Interviewer: Which surface does this nanobody cover on its target, a helix-turn-helix domain-containing protein from Cupriavidus sp. amp6?

The target: MKCTIELNDVEKRTLQELALGHPYEDFRARGQGMVLLDAGQRVHEIATQLDVSKKTVYNWMNAWREKGLCGLLNGHKGGRPRSLSEDM

The starting nanobody: QVQLVESGGGLVQAGGSLRLSCAASGRTSGILPIGWFRQAPGKERDIVAAIFLQAGVTYYADSVKGRFTISRDNAKNTVYLQMNSLKPEDTAVYYCNAQYREDGEFSAKESWGQGTQVTVSS

Structure prediction before any mutation:
């Protein structure tokens, strides 16, 4: 089994937008992990950069492979919403 | 903590160019994505461009692709937005945003700059 993710252009754009713009930090982190996987970074490097376990990164990969974006958006853990100035 | 300071905004005629700077200071080693949002009067703040620093991957909104370029200066912890072929629709306050991790913190942090005004006259 390959431990890599290859995204088409639409998938790359969607996950970049998740990584940058989603109001919840845990969904942004999942998007960031997928962008880095597609860029060819290794799981242990991604885990270190995002301060998560390697198991967490593998769980993101599996969720994406099984259900795509819907897989990544499941299981929100109640992270803090994005902070805005007075109004985003 | 990370502090962000934008500069380089101003008034320019349509078709002109500006270069925005975002200087990051503080504990910058954990920054992963850094980029630019903009907010026009009466509108929501929208992503413009970003770079994922460790991978060098860039993102551009469709409205700016081909006209704007994001880059970094290795020596200064600074990210730039080169804005060419400016249009009146680009008029907005531009905000720098960084998302980062700090040692000993369980949740990711983000920082916003105070914003720099870009006004493009027709």
């Amino acid at each position: 089994m390959k431990c890599t993710i290859e995204l088409n252009d639409v998938e790359k754009r969607t996950l970049q937008e998740l990584a940058l713009g989603h109001p919840y930090e845990d969904f942004r982190a999942r998007g960031q992990g997928m962008v880095l996987l597609d860029a060819g970074q290794r799981v242990h490097e991604i885990a270190t950069q995002l301060d998560v376990s390697k198991k967490t990164v593998y769980n993101w990969m599996n969720a994406w492979r099984e259900k795509g974006l819907c897989g990544l958006l499941n299981g929100h853990k109640g992270g803090r919403p994005r902070s805005l100035s007075e109004d985003m | 903590q990370v502090q962000l300071v934008e500069s380089g905004g101003g008034l320019v005629q349509a078709g002109g160019s500006l270069r925005l700077s975002c200087a990051a200071s503080g504990r910058t080693s954990g920054i992963l994505p850094i980029g630019w949002f903009r907010q026009a009067p009466g509108k929501e703040r929208d992503i413009v461009a970003a770079i994922f620093l460790q991978a060098g991957v860039t993102y551009y909104a469709d409205s700016v692709k081909g006209r704007f370029t994001i880059s970094r200066d290795n020596a200064k912890n600074t990210v730039y937005l080169q804005m060419n072929s400016l249009k009146p629709e680009d008029t907005a306050v531009y905000y720098c945003n960084a998302q980062y991790r700090e040692d000993g913190e369980f949740s990711a942090k983000e920082s916003w700059g105070q914003g720099t005004q870009v006004t493009v006259s027709s």

Designer: A mostly helical one, with nonpolar A19, L20, V35 and L36 among polar residues such as R13, Q16, E17 and Q49. Numbering is sequential along each chain, without an antibody scheme. Every structure and binding change here is computed, not measured.

Interviewer: Each trial is compared with the current lead, initially the starting nanobody. What comes of Q54->K + Y59->V + N97->D + S107->P?

Designer: Predicted affinity falls. In CDR2, Y59 lies against the target's R13, Q16, E17 and L20 and hydrogen-bonds to E17. Valine keeps only Q16 and L20, a plausible cost, though the other swaps may contribute.

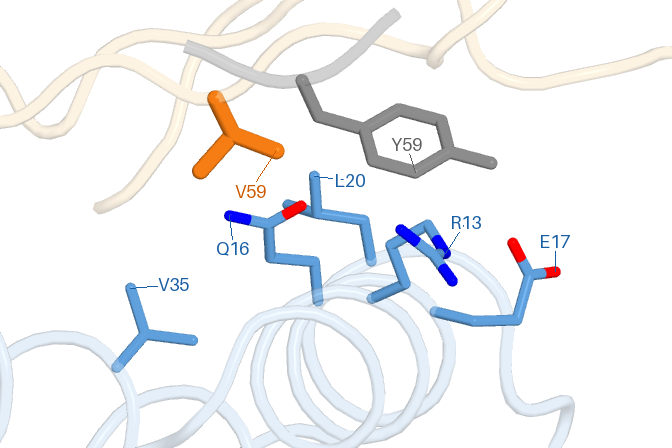
Y59->V beside the target's R13, Q16, E17 and L20, with the old side chain gray, the new orange and the target blue. Throughout, dashed lines are the polar contacts of just the one model drawn; a bond that most other predictions lack is treated as absent in the text.

Interviewer: What about A55->S, in CDR2?

Designer: It is predicted to bind more weakly. Both side chains just graze the target's L36, A39 and Q41, so the contacts offer no clear explanation.

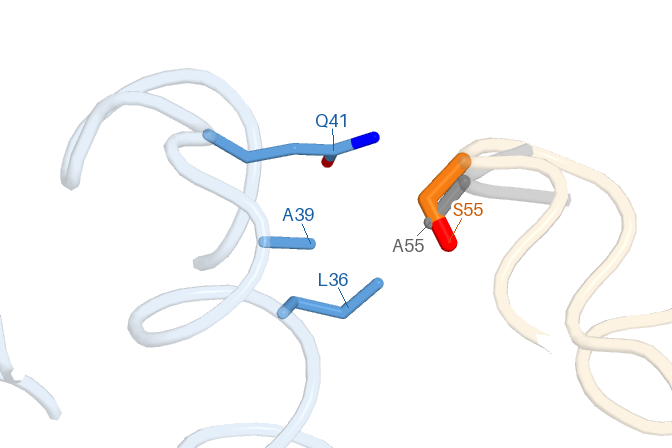
A55->S near the target's L36, A39 and Q41.

Interviewer: And L32->P + P33->M + N97->I + S107->N?

Designer: A large predicted loss, with no reliable placement of the binder. In CDR1, L32 normally meets the target's Q32, L36 and L50, and P33 its L20 and Q32. Moving the proline might reshape that loop.

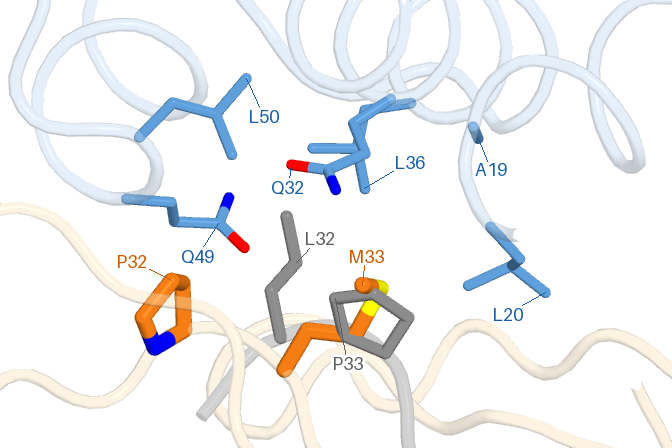
L32->P and P33->M with the target's L20, Q32, L36 and L50.

Interviewer: How does Q54->A + V57->T + E102->V + A108->V fare?

Designer: Predicted affinity rises, making this the current lead. Position 54 trades contact with the target's Q49 for a backbone hydrogen bond to Q41. Position 57 moves from the target's V35 to K12, and neighboring T58 gains a backbone bond to Q16. In CDR3, V108 leaves the target's E25 for L50, while V102 makes no lasting contact. CDR2 may sit better, but no swap can be credited alone.

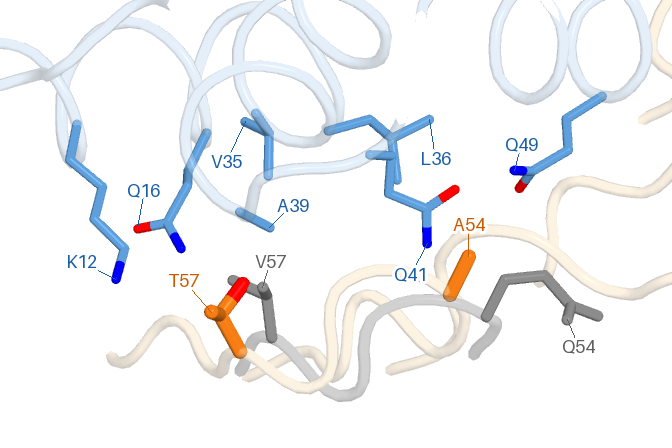
V57->T and Q54->A with the target's K12, V35, Q41 and Q49.

Interviewer: What happens with A54->F + A55->V + R101->H + E110->Q?

Designer: The set is predicted to be very damaging, and the binding position becomes uncertain. It adds bulk near the target's Q41 and removes the charge behind E110's salt bridge to the target's R82. Either could matter.

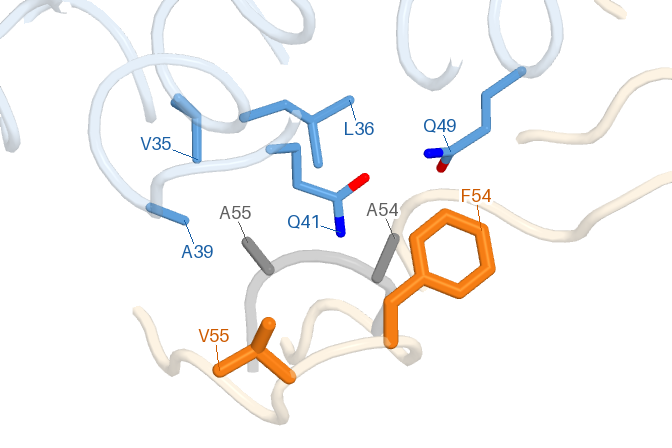
A54->F and A55->V laid onto the earlier design's pose, near the target's A39 and Q41.

Interviewer: And A54->F + T57->V + Q99->W + F106->R?

Designer: Predicted affinity falls sharply, with no dependable complex. Q99, in CDR3, hydrogen-bonds to the target's R28, Q32 and A19 backbone, a network bulky tryptophan is unlikely to reproduce. Phenylalanine at 54 is again a suspect too.

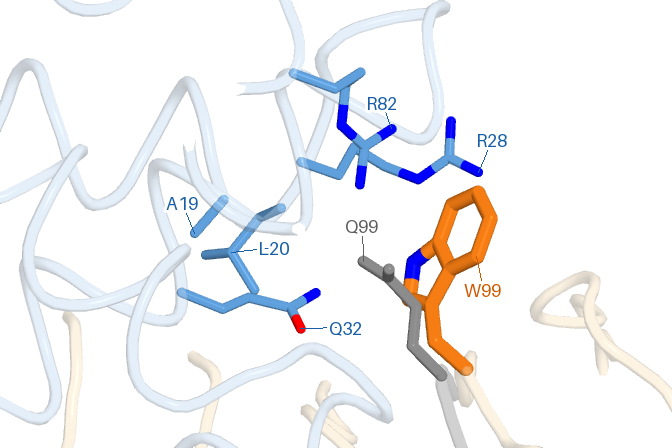
Q99->W with the target's A19, R28 and Q32.

Interviewer: Take F52->L + R101->S + E105->K + E110->Q.

Designer: That is predicted to bind far more weakly, without a settled position. F52, in CDR2, covers the target's Q16, A19, L20 and V35. Leucine might cover less, though the CDR3 charge changes confound that reading.

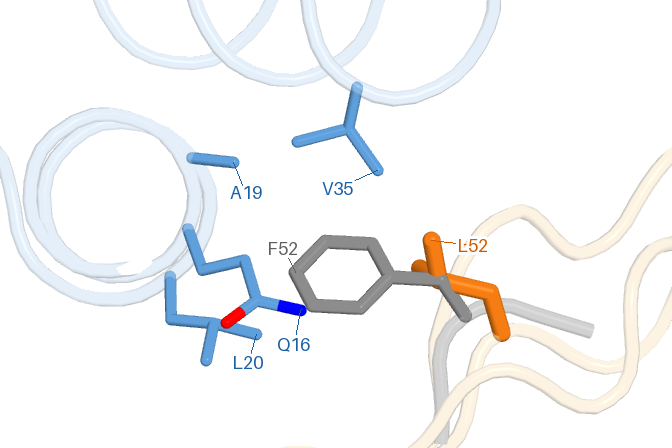
F52->L laid onto the earlier design's pose, beside the target's Q16, A19, L20 and V35.

Interviewer: What of F52->D + A54->D + T57->S + V108->L?

Designer: A large predicted loss, and the model cannot place the binder with confidence. Aspartate at 52 would put a charge against the target's largely nonpolar patch, a likely but unisolated cause.

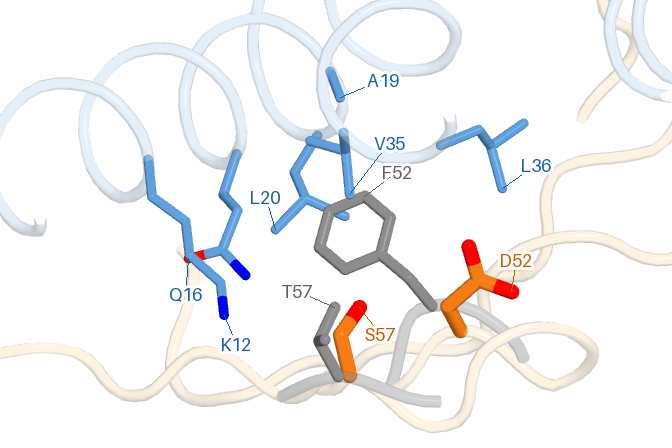
F52->D and T57->S laid onto the earlier design's pose, with the target's K12, L20 and V35.

Interviewer: How about A55->G?

Designer: It is predicted to be harmful. Glycine gives up light contact with the target's V35 and L36, and the binder's T57 leaves K12. Alanine's methyl may help steady the loop.

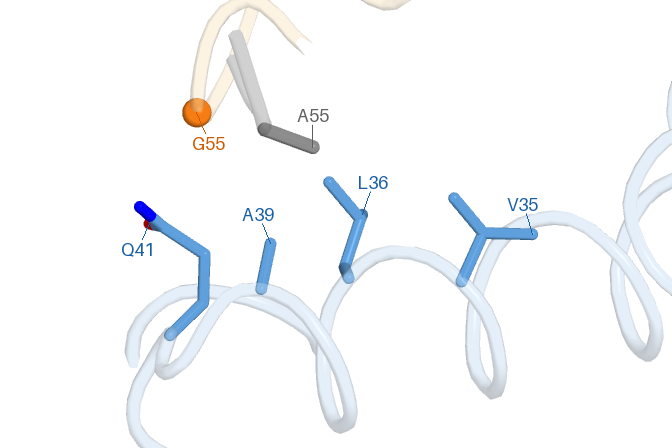
A55->G near the target's V35, L36, A39 and Q41.

Interviewer: And Y59->N?

Designer: Predicted affinity falls steeply, and no reliable complex emerges. This swap stands alone, so it shows the tyrosine matters. Asparagine is probably too short to span the target's R13, Q16, E17 and L20.

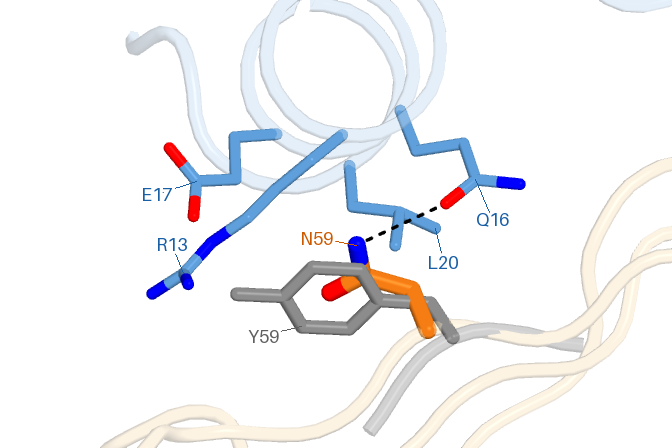
Y59->N with the target's R13, Q16, E17 and L20.

Interviewer: What does A50->W + A54->S + A55->Y + F106->R do?

Designer: It is predicted to be very harmful, and the binder shifts. Its A50 touches the target's L20, whereas tryptophan spreads over Q16, A19, L20 and V35, apparently displacing the binder's F52. Position 54 also loses its bond to the target's Q41.

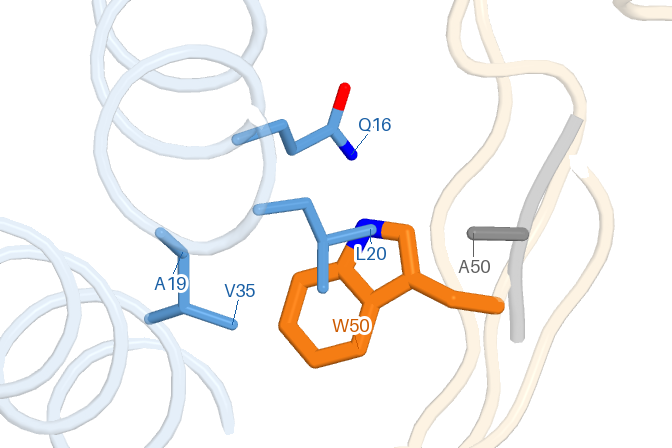
A50->W beside the target's Q16, A19, L20 and V35.

Interviewer: And Y59->H?

Designer: A predicted loss. Histidine keeps tyrosine's neighbors but hydrogen-bonds to the target's Q16 instead of E17, while the binder's T57 and T58 lose their hold on K12 and Q16. A ring seems to help, but tyrosine's reach suits the site better.

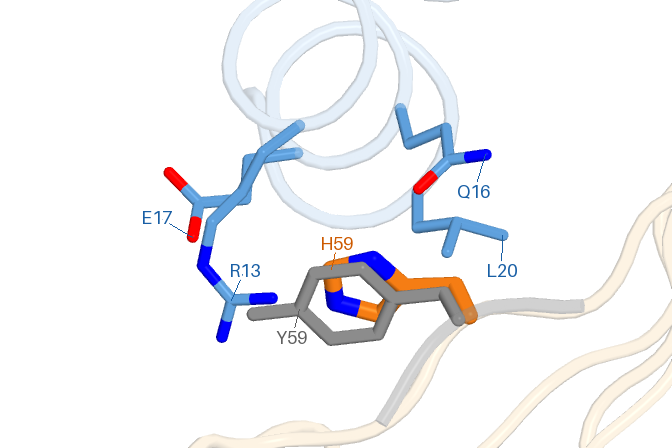
Y59->H among the target's R13, Q16, E17 and L20.

Interviewer: What about F106->P, in CDR3?

Designer: It is predicted to be advantageous and joins the current lead. Either residue only brushes the target's D51, so contacts don't explain the gain.

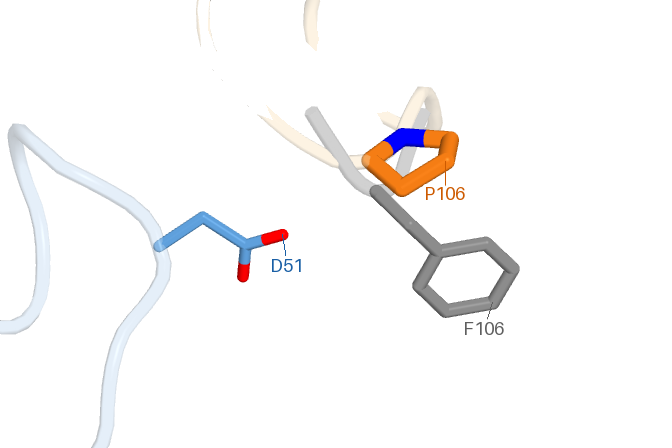
F106->P near the target's D51.

Interviewer: How does A55->S do in this background?

Designer: It is predicted to bind far more weakly. Light contact with the target's V35 and L36 disappears. That is little to explain so large a loss, though a hydroxyl may suit those nonpolar neighbors poorly.

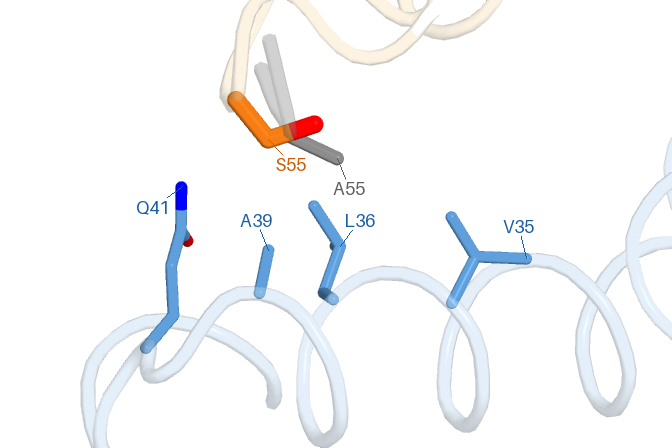
A55->S with the target's V35, L36, A39 and Q41.

Interviewer: And L32->D?

Designer: This is predicted to bind more tightly and becomes the current lead. Leucine rests against the target's Q32, while aspartate hydrogen-bonds to Q49 and, through its backbone, to Q32. These bonds apparently outweigh the contacts that the binder's P33 and Q99 lose with the target's Q32.

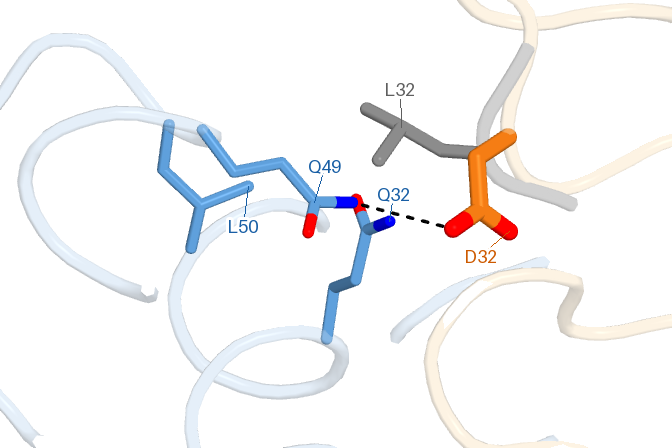
L32->D beside the target's Q32, Q49 and L50.

Interviewer: What follows from A55->V + T57->N + T58->A + S107->A?

Designer: Predicted affinity falls a long way. V55 sits more firmly against the target's L36 and A39, but binder positions 54, 57 and 58 lose their hydrogen bonds to Q41, K12 and Q16. Those losses may dominate.

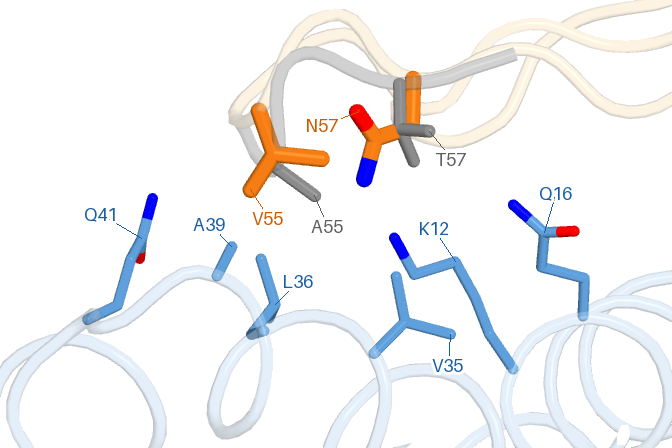
A55->V and T57->N with the target's K12, Q16, L36 and A39.

Interviewer: What about R101->T, in CDR3?

Designer: It is predicted to be tolerated, with no real change, and the current lead stays. Arginine hydrogen-bonds to the backbone of the target's Q49 and L50, while threonine merely skims Q49. Those bonds seem to add little overall.

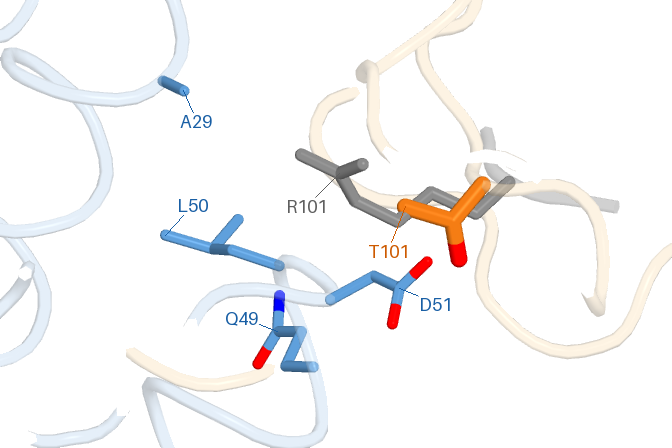
R101->T near the target's Q49, L50 and D51.

Interviewer: And F52->T + T58->L + Y59->H + E110->V?

Designer: A large predicted loss, leaving the binder's position unresolved. Both aromatic residues covering the target's Q16 and L20 shrink together. Histidine at 59 is already unfavorable alone, but the other shares are unknown.

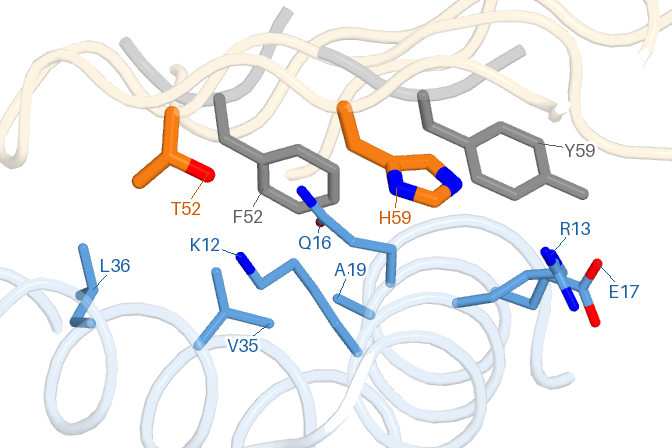
Y59->H and F52->T with the target's R13, Q16, E17, A19 and V35.

Interviewer: What does P106->K give?

Designer: Predicted affinity is about level, so proline stays. Lysine also just brushes the target's D51, with no salt bridge. Since it matches proline, the earlier gain may come from removing phenylalanine rather than stiffening the loop.

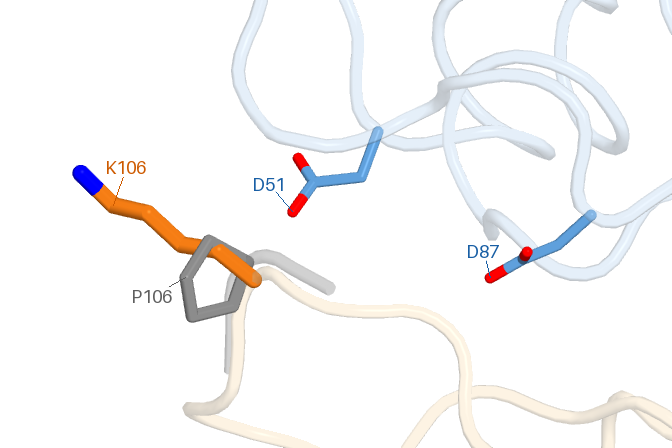
P106->K with the target's D51 and D87.

Interviewer: Which design is best overall?

Designer: The one carrying L32->D + Q54->A + V57->T + E102->V + F106->P + A108->V. It is predicted to bind far more tightly than the start, with a confidently modelled interface.

Its sequence: QVQLVESGGGLVQAGGSLRLSCAASGRTSGIDPIGWFRQAPGKERDIVAAIFLAAGTTYYADSVKGRFTISRDNAKNTVYLQMNSLKPEDTAVYYCNAQYRVDGEPSVKESWGQGTQVTVSS

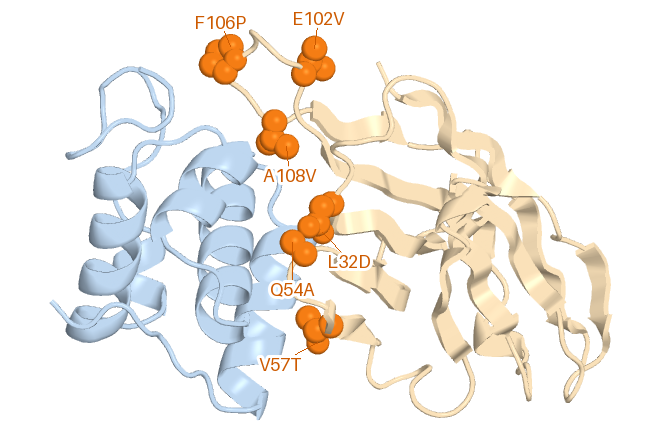
The whole final complex, target pale blue and binder pale orange, with side chains that differ from the start as orange spheres.

Interviewer: So what does this target want from a binder?

Designer: The predictions favor nonpolar cover for the target's L20, supplied by the binder's P33, F37, I47, A50 and F52, and a tyrosine at 59 that also reaches the target's E17. Tyrosine's value is shown by single swaps, while F52 changes only in combinations.

Around that core they favor polar partners: the binder's D32 for the target's Q49, T57 for K12, D62 for R13 and Q99 for R28, plus backbone bonds from 54 and 58 to Q41 and Q16. Binder position 55 prefers alanine, whereas 101 accepts threonine and 106 takes proline or lysine. The predictions argue against smaller side chains at 59 and glycine or serine at 55 and, less certainly, against bulk at 50, 54 or 99 and replacing the ring at 52.